Interviewer: The target is a stress-response A/B barrel domain-containing protein from Bacillota, possibly just one domain of it.

Target sequence: MTHYVLLKFKPGTDLDAVEASVRETYEKLDQLLPFLTDSVVFRNCVDRDSNADLMAVVQLDSSEHLNDYLTHPLHIQMAQDFKDALAARTSFDHN

Starting antibody Fv: VH: QVQLVQSGAEVKKPGESVKVSCKASGYDFTSYRMHWVRQAPGQGLEWMGWIWPVVDFAQYNEKFKGRVTITADKSTSTAYMELSSLRSEDTAVYYCARGGKDGGYWGQGTTVTVSS VL: DIQMTQSPSSLSASVGDRVTITCKASQNVYNYLAWYQQKPGKAPKLLISSTGTLQSGVPSRFSGSGSGTDFTLTISSLQPEDFATYFCQQSKNHILTFGQGTKVEIK

The two are predicted to dock like this:
Amino acid sequence: MTHYVLLKFKPGTDLDAVEASVRETYEKLDQLLPFLTDSVVFRNCVDRDSNADLMAVVQLDSSEHLNDYLTHPLHIQMAQDFKDALAARTSFDHN
Amino acid sequence: QVQLVQSGAEVKKPGESVKVSCKASGYDFTSYRMHWVRQAPGQGLEWMGWIWPVVDFAQYNEKFKGRVTITADKSTSTAYMELSSLRSEDTAVYYCARGGKDGGYWGQGTTVTVSS
Amino acid sequence: DIQMTQSPSSLSASVGDRVTITCKASQNVYNYLAWYQQKPGKAPKLLISSTGTLQSGVPSRFSGSGSGTDFTLTISSLQPEDFATYFCQQSKNHILTFGQGTKVEIK
């Protein structure tokens, strides 16, 4: 199961710092979670109002593990770290 | 059993291109990125880049950027590495290797010889 | 780029000897360090992942230790089949960098 998350941040946010924090979190999760087989983080390259700033793509071996991924302390800590800067979050899942 | 089976040996002339294939079996091909690594005779291992088939995206070692193209065909579970503008120093064994925490799956290697 | 400095470049030892190979990273790679064995004409074989995790089917005489920038592969009692070249590999940010290799010769 593939999980996509699109993140948009408030104007004035240090996107380089947020991007670095998000990449570090996924690298740690890649090492720690047996059911997370791979992940990647992309920075948006086109300046449009309809675009998010970052996209994370996460491969899980089963949809039954989605909640285990979402509730992992590292995932929660990442969300807390950018909580005040976050403007929008959209997710999408497919098989 | 996870297997990575590579295409056969190649002999090329300087300035030509080579395309090496790596057919994967025994696992979900899209779930893991695939690395390409080469080894010149008597030398160490040199990382060339990776592709992750889910996103069809490749990252390259800057040394090879502009000459290397890494692709994947999900329908055949096959990764490809193409190296263009070959030089004699590109003579090496080329390996595909699966990433991930239960890694250590390598193809058997493909010898590419570049000689005039 | 993260550079991996491996030492020694070669060594000779007798069967039964304790062999130690070191690997130093130019920056912190956490525990994202693997050890490979390579015999002539063969693909590298993963021995140890995540600094100290012994791979299935690898003899228990192989062990890994270290953290951050300094890592060690140990063979507690060298066997004739351990004649090979050994490489460390870091994988931080999914970029692979290898040590130059250590050739182990058995007297």

Designer: All structures and binding effects here come from computation, not measurement.

Interviewer: Numbering sequentially along each chain, what does heavy-chain K101→N do?

Designer: Computed binding goes up, and this mutant becomes the baseline. The lysine in CDR-H3 hydrogen-bonds to the backbone of target D30, L33 and L36. The shorter asparagine rests against D30 and hydrogen-bonds there. The pose also shifts, bringing heavy-chain R33 against target V40 and drawing heavy-chain V55 off target F42 and V57, so the gain may reflect the overall fit.

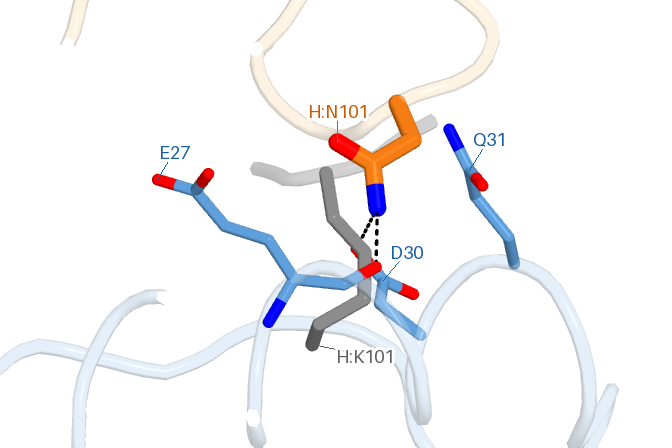
Heavy-chain K101→N near target E27, D30 and Q31, with the old side chain gray, the new one orange and the target blue. Only one of the repeated predictions is pictured each time, with dashes for its possible hydrogen bonds; the text goes by what most predictions agree on, which may be fewer bonds.

Interviewer: What about heavy-chain S31→G with light-chain Y30→W?

Designer: That is a large predicted loss. Heavy-chain S31 meets target T37 through its backbone and close contact, while light-chain Y30 lies against target D16 and A20. The mutant has no reliable pose. Glycine could loosen its loop or tryptophan could crowd the helix, but I can't separate them.

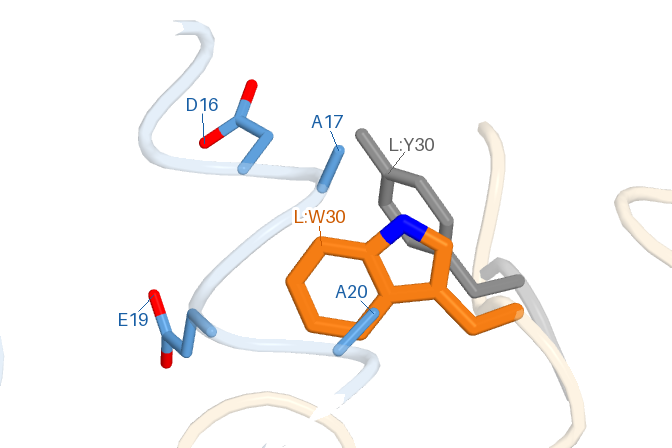
Light-chain Y30→W laid onto the baseline pose, near target D16, A17, E19 and A20.

Interviewer: And light-chain Y32→F?

Designer: Predicted affinity falls sharply. This CDR-L1 tyrosine lies against target A20 and R23 and hydrogen-bonds to the A20 backbone. Phenylalanine lacks the hydroxyl, and in a shifted pose it sits farther along the helix, at E27, K28 and Q31. In this baseline, the hydroxyl may help hold the loop in position.

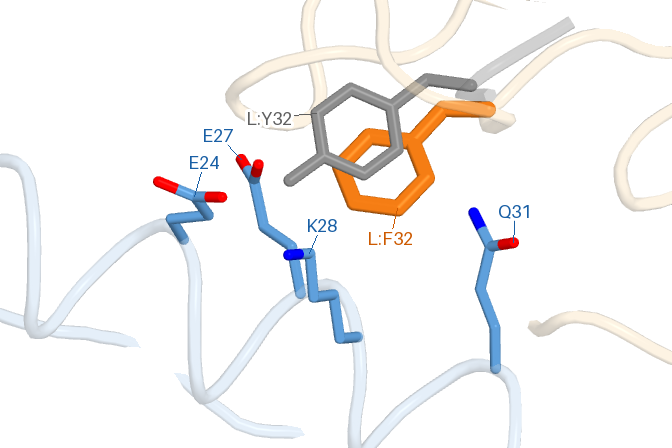
Light-chain Y32→F near target E24, E27, K28 and Q31.

Interviewer: How does heavy-chain W50→S fare?

Designer: It comes out far behind in the prediction. The CDR-H2 tryptophan covers V40 on a target strand, and with serine no dependable pose emerges. A small polar side chain probably leaves that hydrophobic spot uncovered, and may support the neighboring loops less well.

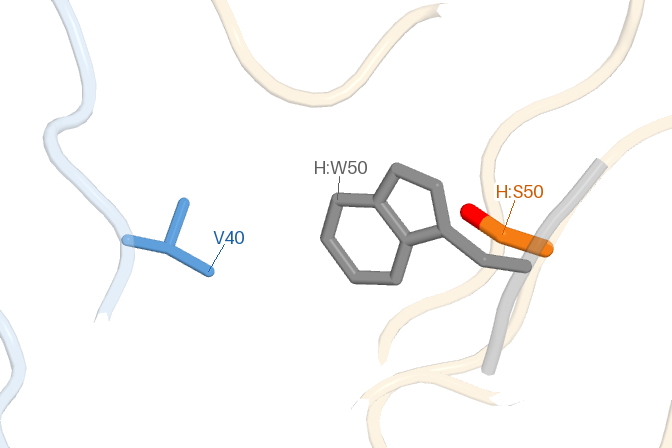
Heavy-chain W50→S laid onto the baseline pose, beside target V40.

Interviewer: What happens with light-chain Y32→L?

Designer: Computed binding goes down steeply. The tyrosine's contacts with target A20 and R23 give way to an uncertain pose. Leucine is hydrophobic, but offers neither the hydroxyl nor a flat ring to lay against the helix.

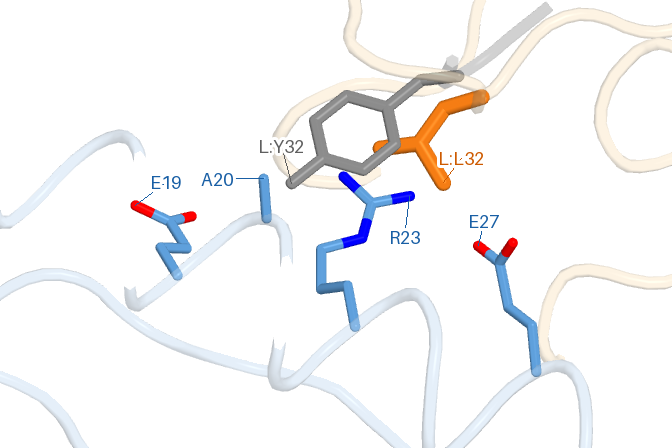
Light-chain Y32→L laid onto the baseline pose, near target E19, A20, R23 and E27.

Interviewer: And light-chain H94→Y?

Designer: Predicted affinity rises, making this the baseline. The CDR-L3 histidine touches target R23 and V40 and hydrogen-bonds to the V41 backbone. Tyrosine keeps all that and also rests against V41. Its larger ring seems to fill the space between helix and strand better, although heavy-chain R33 loses its bond to the target S39 backbone.

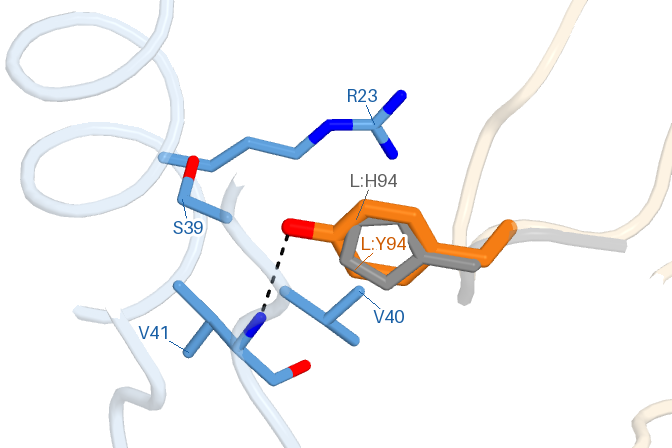
Light-chain H94→Y with target R23, S39, V40 and V41.

Interviewer: What comes of heavy-chain G100→F?

Designer: A predicted loss. The glycine only grazes target D30, T37 and D38, and phenylalanine makes no lasting contact. The contacts explain little, though CDR-H3 may need glycine's flexibility.

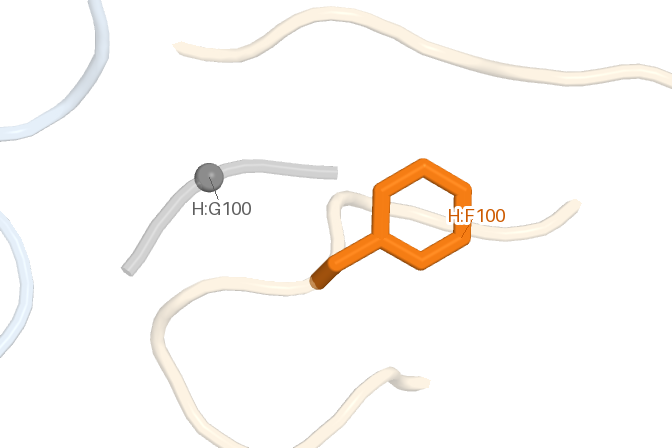
Heavy-chain G100→F, with no target residue close enough to draw.

Interviewer: How about heavy-chain R33→K?

Designer: Computed binding goes down. Both residues form a salt bridge with target D38 and a backbone hydrogen bond to it. Lysine adds a bond to the S39 backbone but gives up arginine's contact with V40. Charge alone seems insufficient, and arginine's broad, flat tip may cover the strand better.

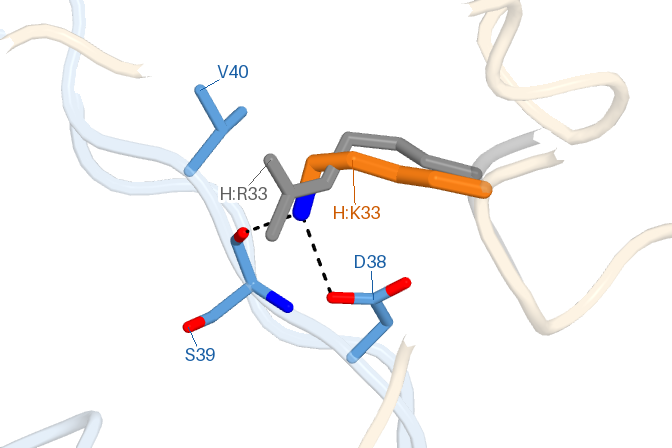
Heavy-chain R33→K with target D38, S39 and V40.

Interviewer: What about heavy-chain N101→K together with light-chain Y32→F?

Designer: The pair comes out ahead in the prediction and becomes the baseline. Asparagine contacts target D30 and Q31. The restored lysine forms a salt bridge with D30 and hydrogen-bonds to the backbone of D30, L33, P34 and L36, where carbonyls at a helix end suit a positive charge. Light-chain F32 gives up tyrosine's hydrogen bond but spreads across target A20, R23, E24 and E27.

Interviewer: How does that square with the earlier mutants at those positions?

Designer: Phenylalanine alone was a large predicted loss, and lysine previously trailed asparagine. Now they appear together, with light-chain Y94 also present. Their effects seem to depend on context, so neither gets sole credit.

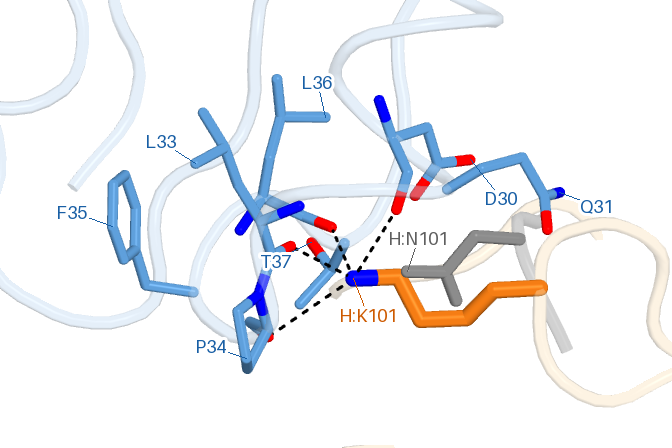
Heavy-chain N101→K with target D30, Q31 and the L33 to T37 stretch.

Interviewer: And heavy-chain W52→F with light-chain L96→W?

Designer: Predicted affinity falls a long way. Heavy-chain W52 spans target D38, S39, V40 and V57, whereas phenylalanine swaps V57 for Q59. Neither residue at light-chain 96 touches the target consistently. The smaller ring may cover the sheet less well, or the added tryptophan may disturb nearby loops. This mutant can't tell us which.

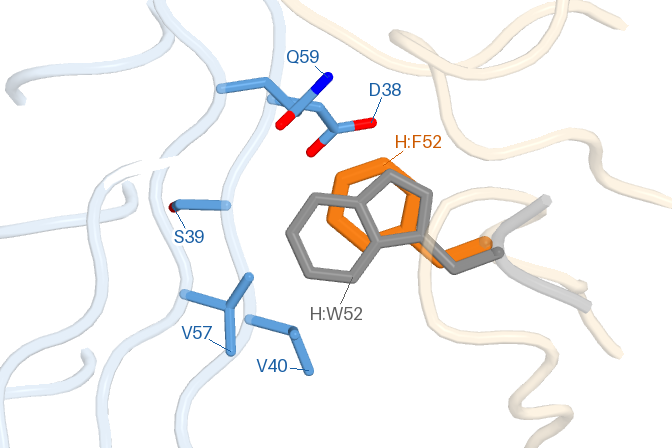
Heavy-chain W52→F with target D38, S39, V40, V57 and Q59.

Interviewer: What does light-chain N31→K do?

Designer: Computed binding is essentially unchanged, so the baseline stays. Asparagine rests against target E24, while lysine hardly reaches it. A nearby opposite charge doesn't guarantee a salt bridge.

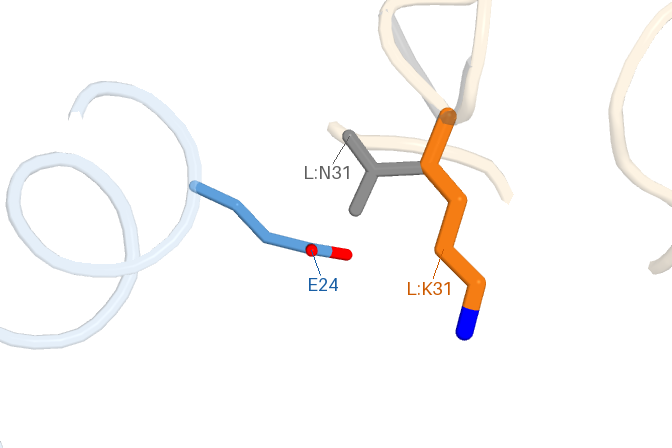
Light-chain N31→K beside target E24.

Interviewer: And light-chain S50→H?

Designer: It comes out about level in the prediction and isn't kept. The CDR-L2 serine hydrogen-bonds to target E27. Histidine bonds to both E27 and Q31, but light-chain F32 loses its E27 contact, so the changes may cancel.

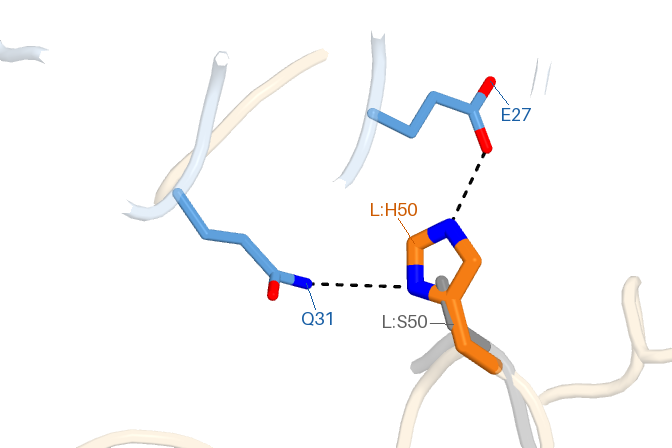
Light-chain S50→H with target E27 and Q31.

Interviewer: How does light-chain F32→L fare?

Designer: It brings a large predicted loss. Of phenylalanine's contacts with target A20, R23, E24 and E27, leucine keeps only E27. Heavy-chain K101 also loses its salt bridge to target D30. Leucine trails both aromatic residues here, suggesting that a ring helps seat the antibody on the helix.

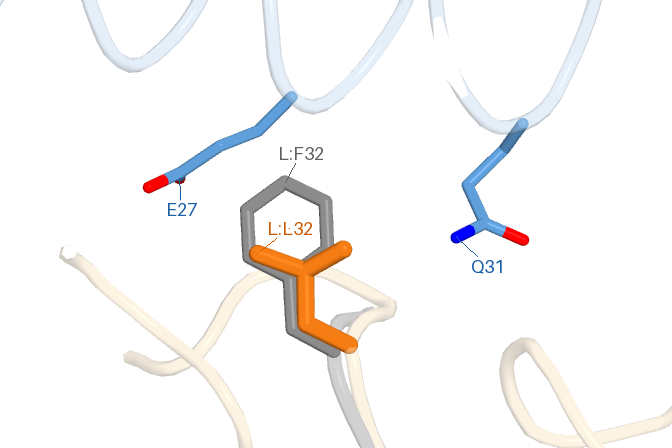
Light-chain F32→L near target E27 and Q31.

Interviewer: What about light-chain S91→Y?

Designer: The mutant comes out behind in the prediction. Serine hydrogen-bonds to target R23 through both backbone and side chain. Tyrosine keeps the backbone bond and reaches target E27, while light-chain F32 loses contact there. The extra bulk may compete with that neighboring ring.

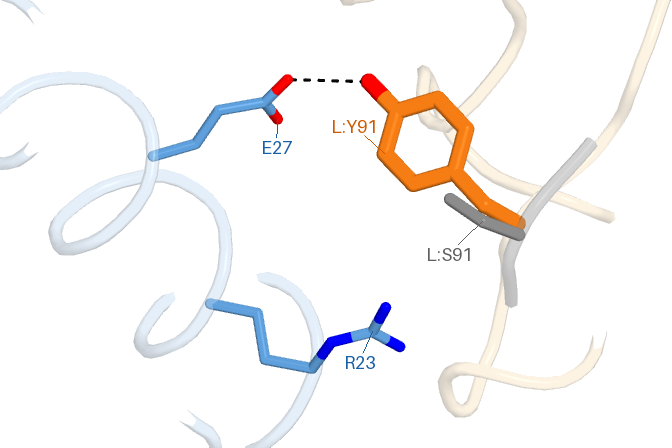
Light-chain S91→Y with target R23 and E27.

Interviewer: And light-chain Y30→A with light-chain N31→L?

Designer: Computed binding goes down heavily. The tyrosine covers target A17 and A20, whereas alanine merely brushes E24. Leucine loses asparagine's E24 contact. Uncovering the helix is a plausible cause, though neither mutation is tested alone.

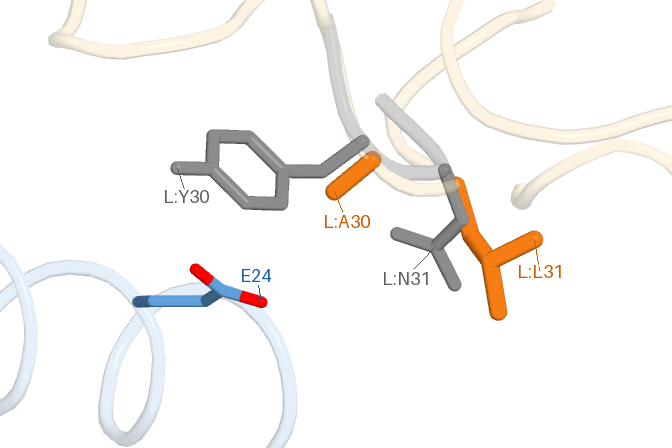
Light-chain Y30→A and N31→L near target E24.

Interviewer: Which design is best overall?

Designer: The one carrying light-chain Y32→F and H94→Y, with heavy-chain 101 back at its original lysine. It shows a large predicted gain over the start, and its modelled interface is confident.

Final sequence: VH: QVQLVQSGAEVKKPGESVKVSCKASGYDFTSYRMHWVRQAPGQGLEWMGWIWPVVDFAQYNEKFKGRVTITADKSTSTAYMELSSLRSEDTAVYYCARGGKDGGYWGQGTTVTVSS VL: DIQMTQSPSSLSASVGDRVTITCKASQNVYNFLAWYQQKPGKAPKLLISSTGTLQSGVPSRFSGSGSGTDFTLTISSLQPEDFATYFCQQSKNYILTFGQGTKVEIK

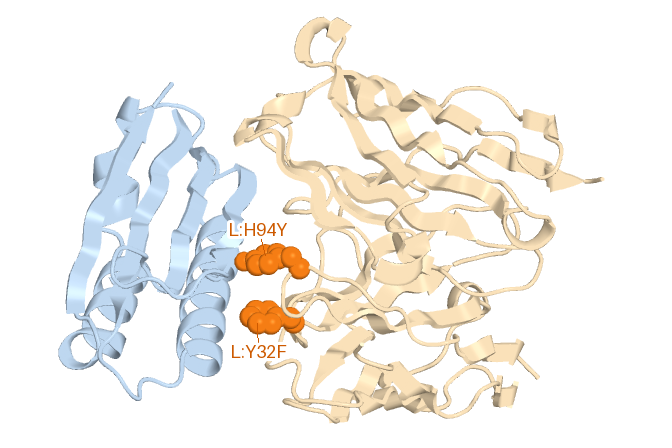
The final complex, with the target pale blue, the binder pale orange and side chains that differ from the start as orange spheres.

Interviewer: What does this target want from a binder?

Designer: The predictions favor broad side chains across its sheet: heavy-chain W50 on target V40, heavy-chain R33 pairing with target D38, and light-chain Y94 between target R23 and V41. Heavy-chain W52 and F57 extend that cover. Along the helix, they favor an aromatic ring at light-chain 32, with light-chain Y30 alongside and a small polar serine at light-chain 91. Phenylalanine at light-chain 32 is favored only in the combination that includes light-chain Y94 and heavy-chain K101, which reaches target D30 and the following loop.

They disfavor serine at heavy-chain 50, lysine at heavy-chain 33, leucine at light-chain 32, and bulky rings at heavy-chain 100 or light-chain 91. Extra charge at light-chain 31 or extra hydrogen bonding at light-chain 50 brings no clear predicted gain.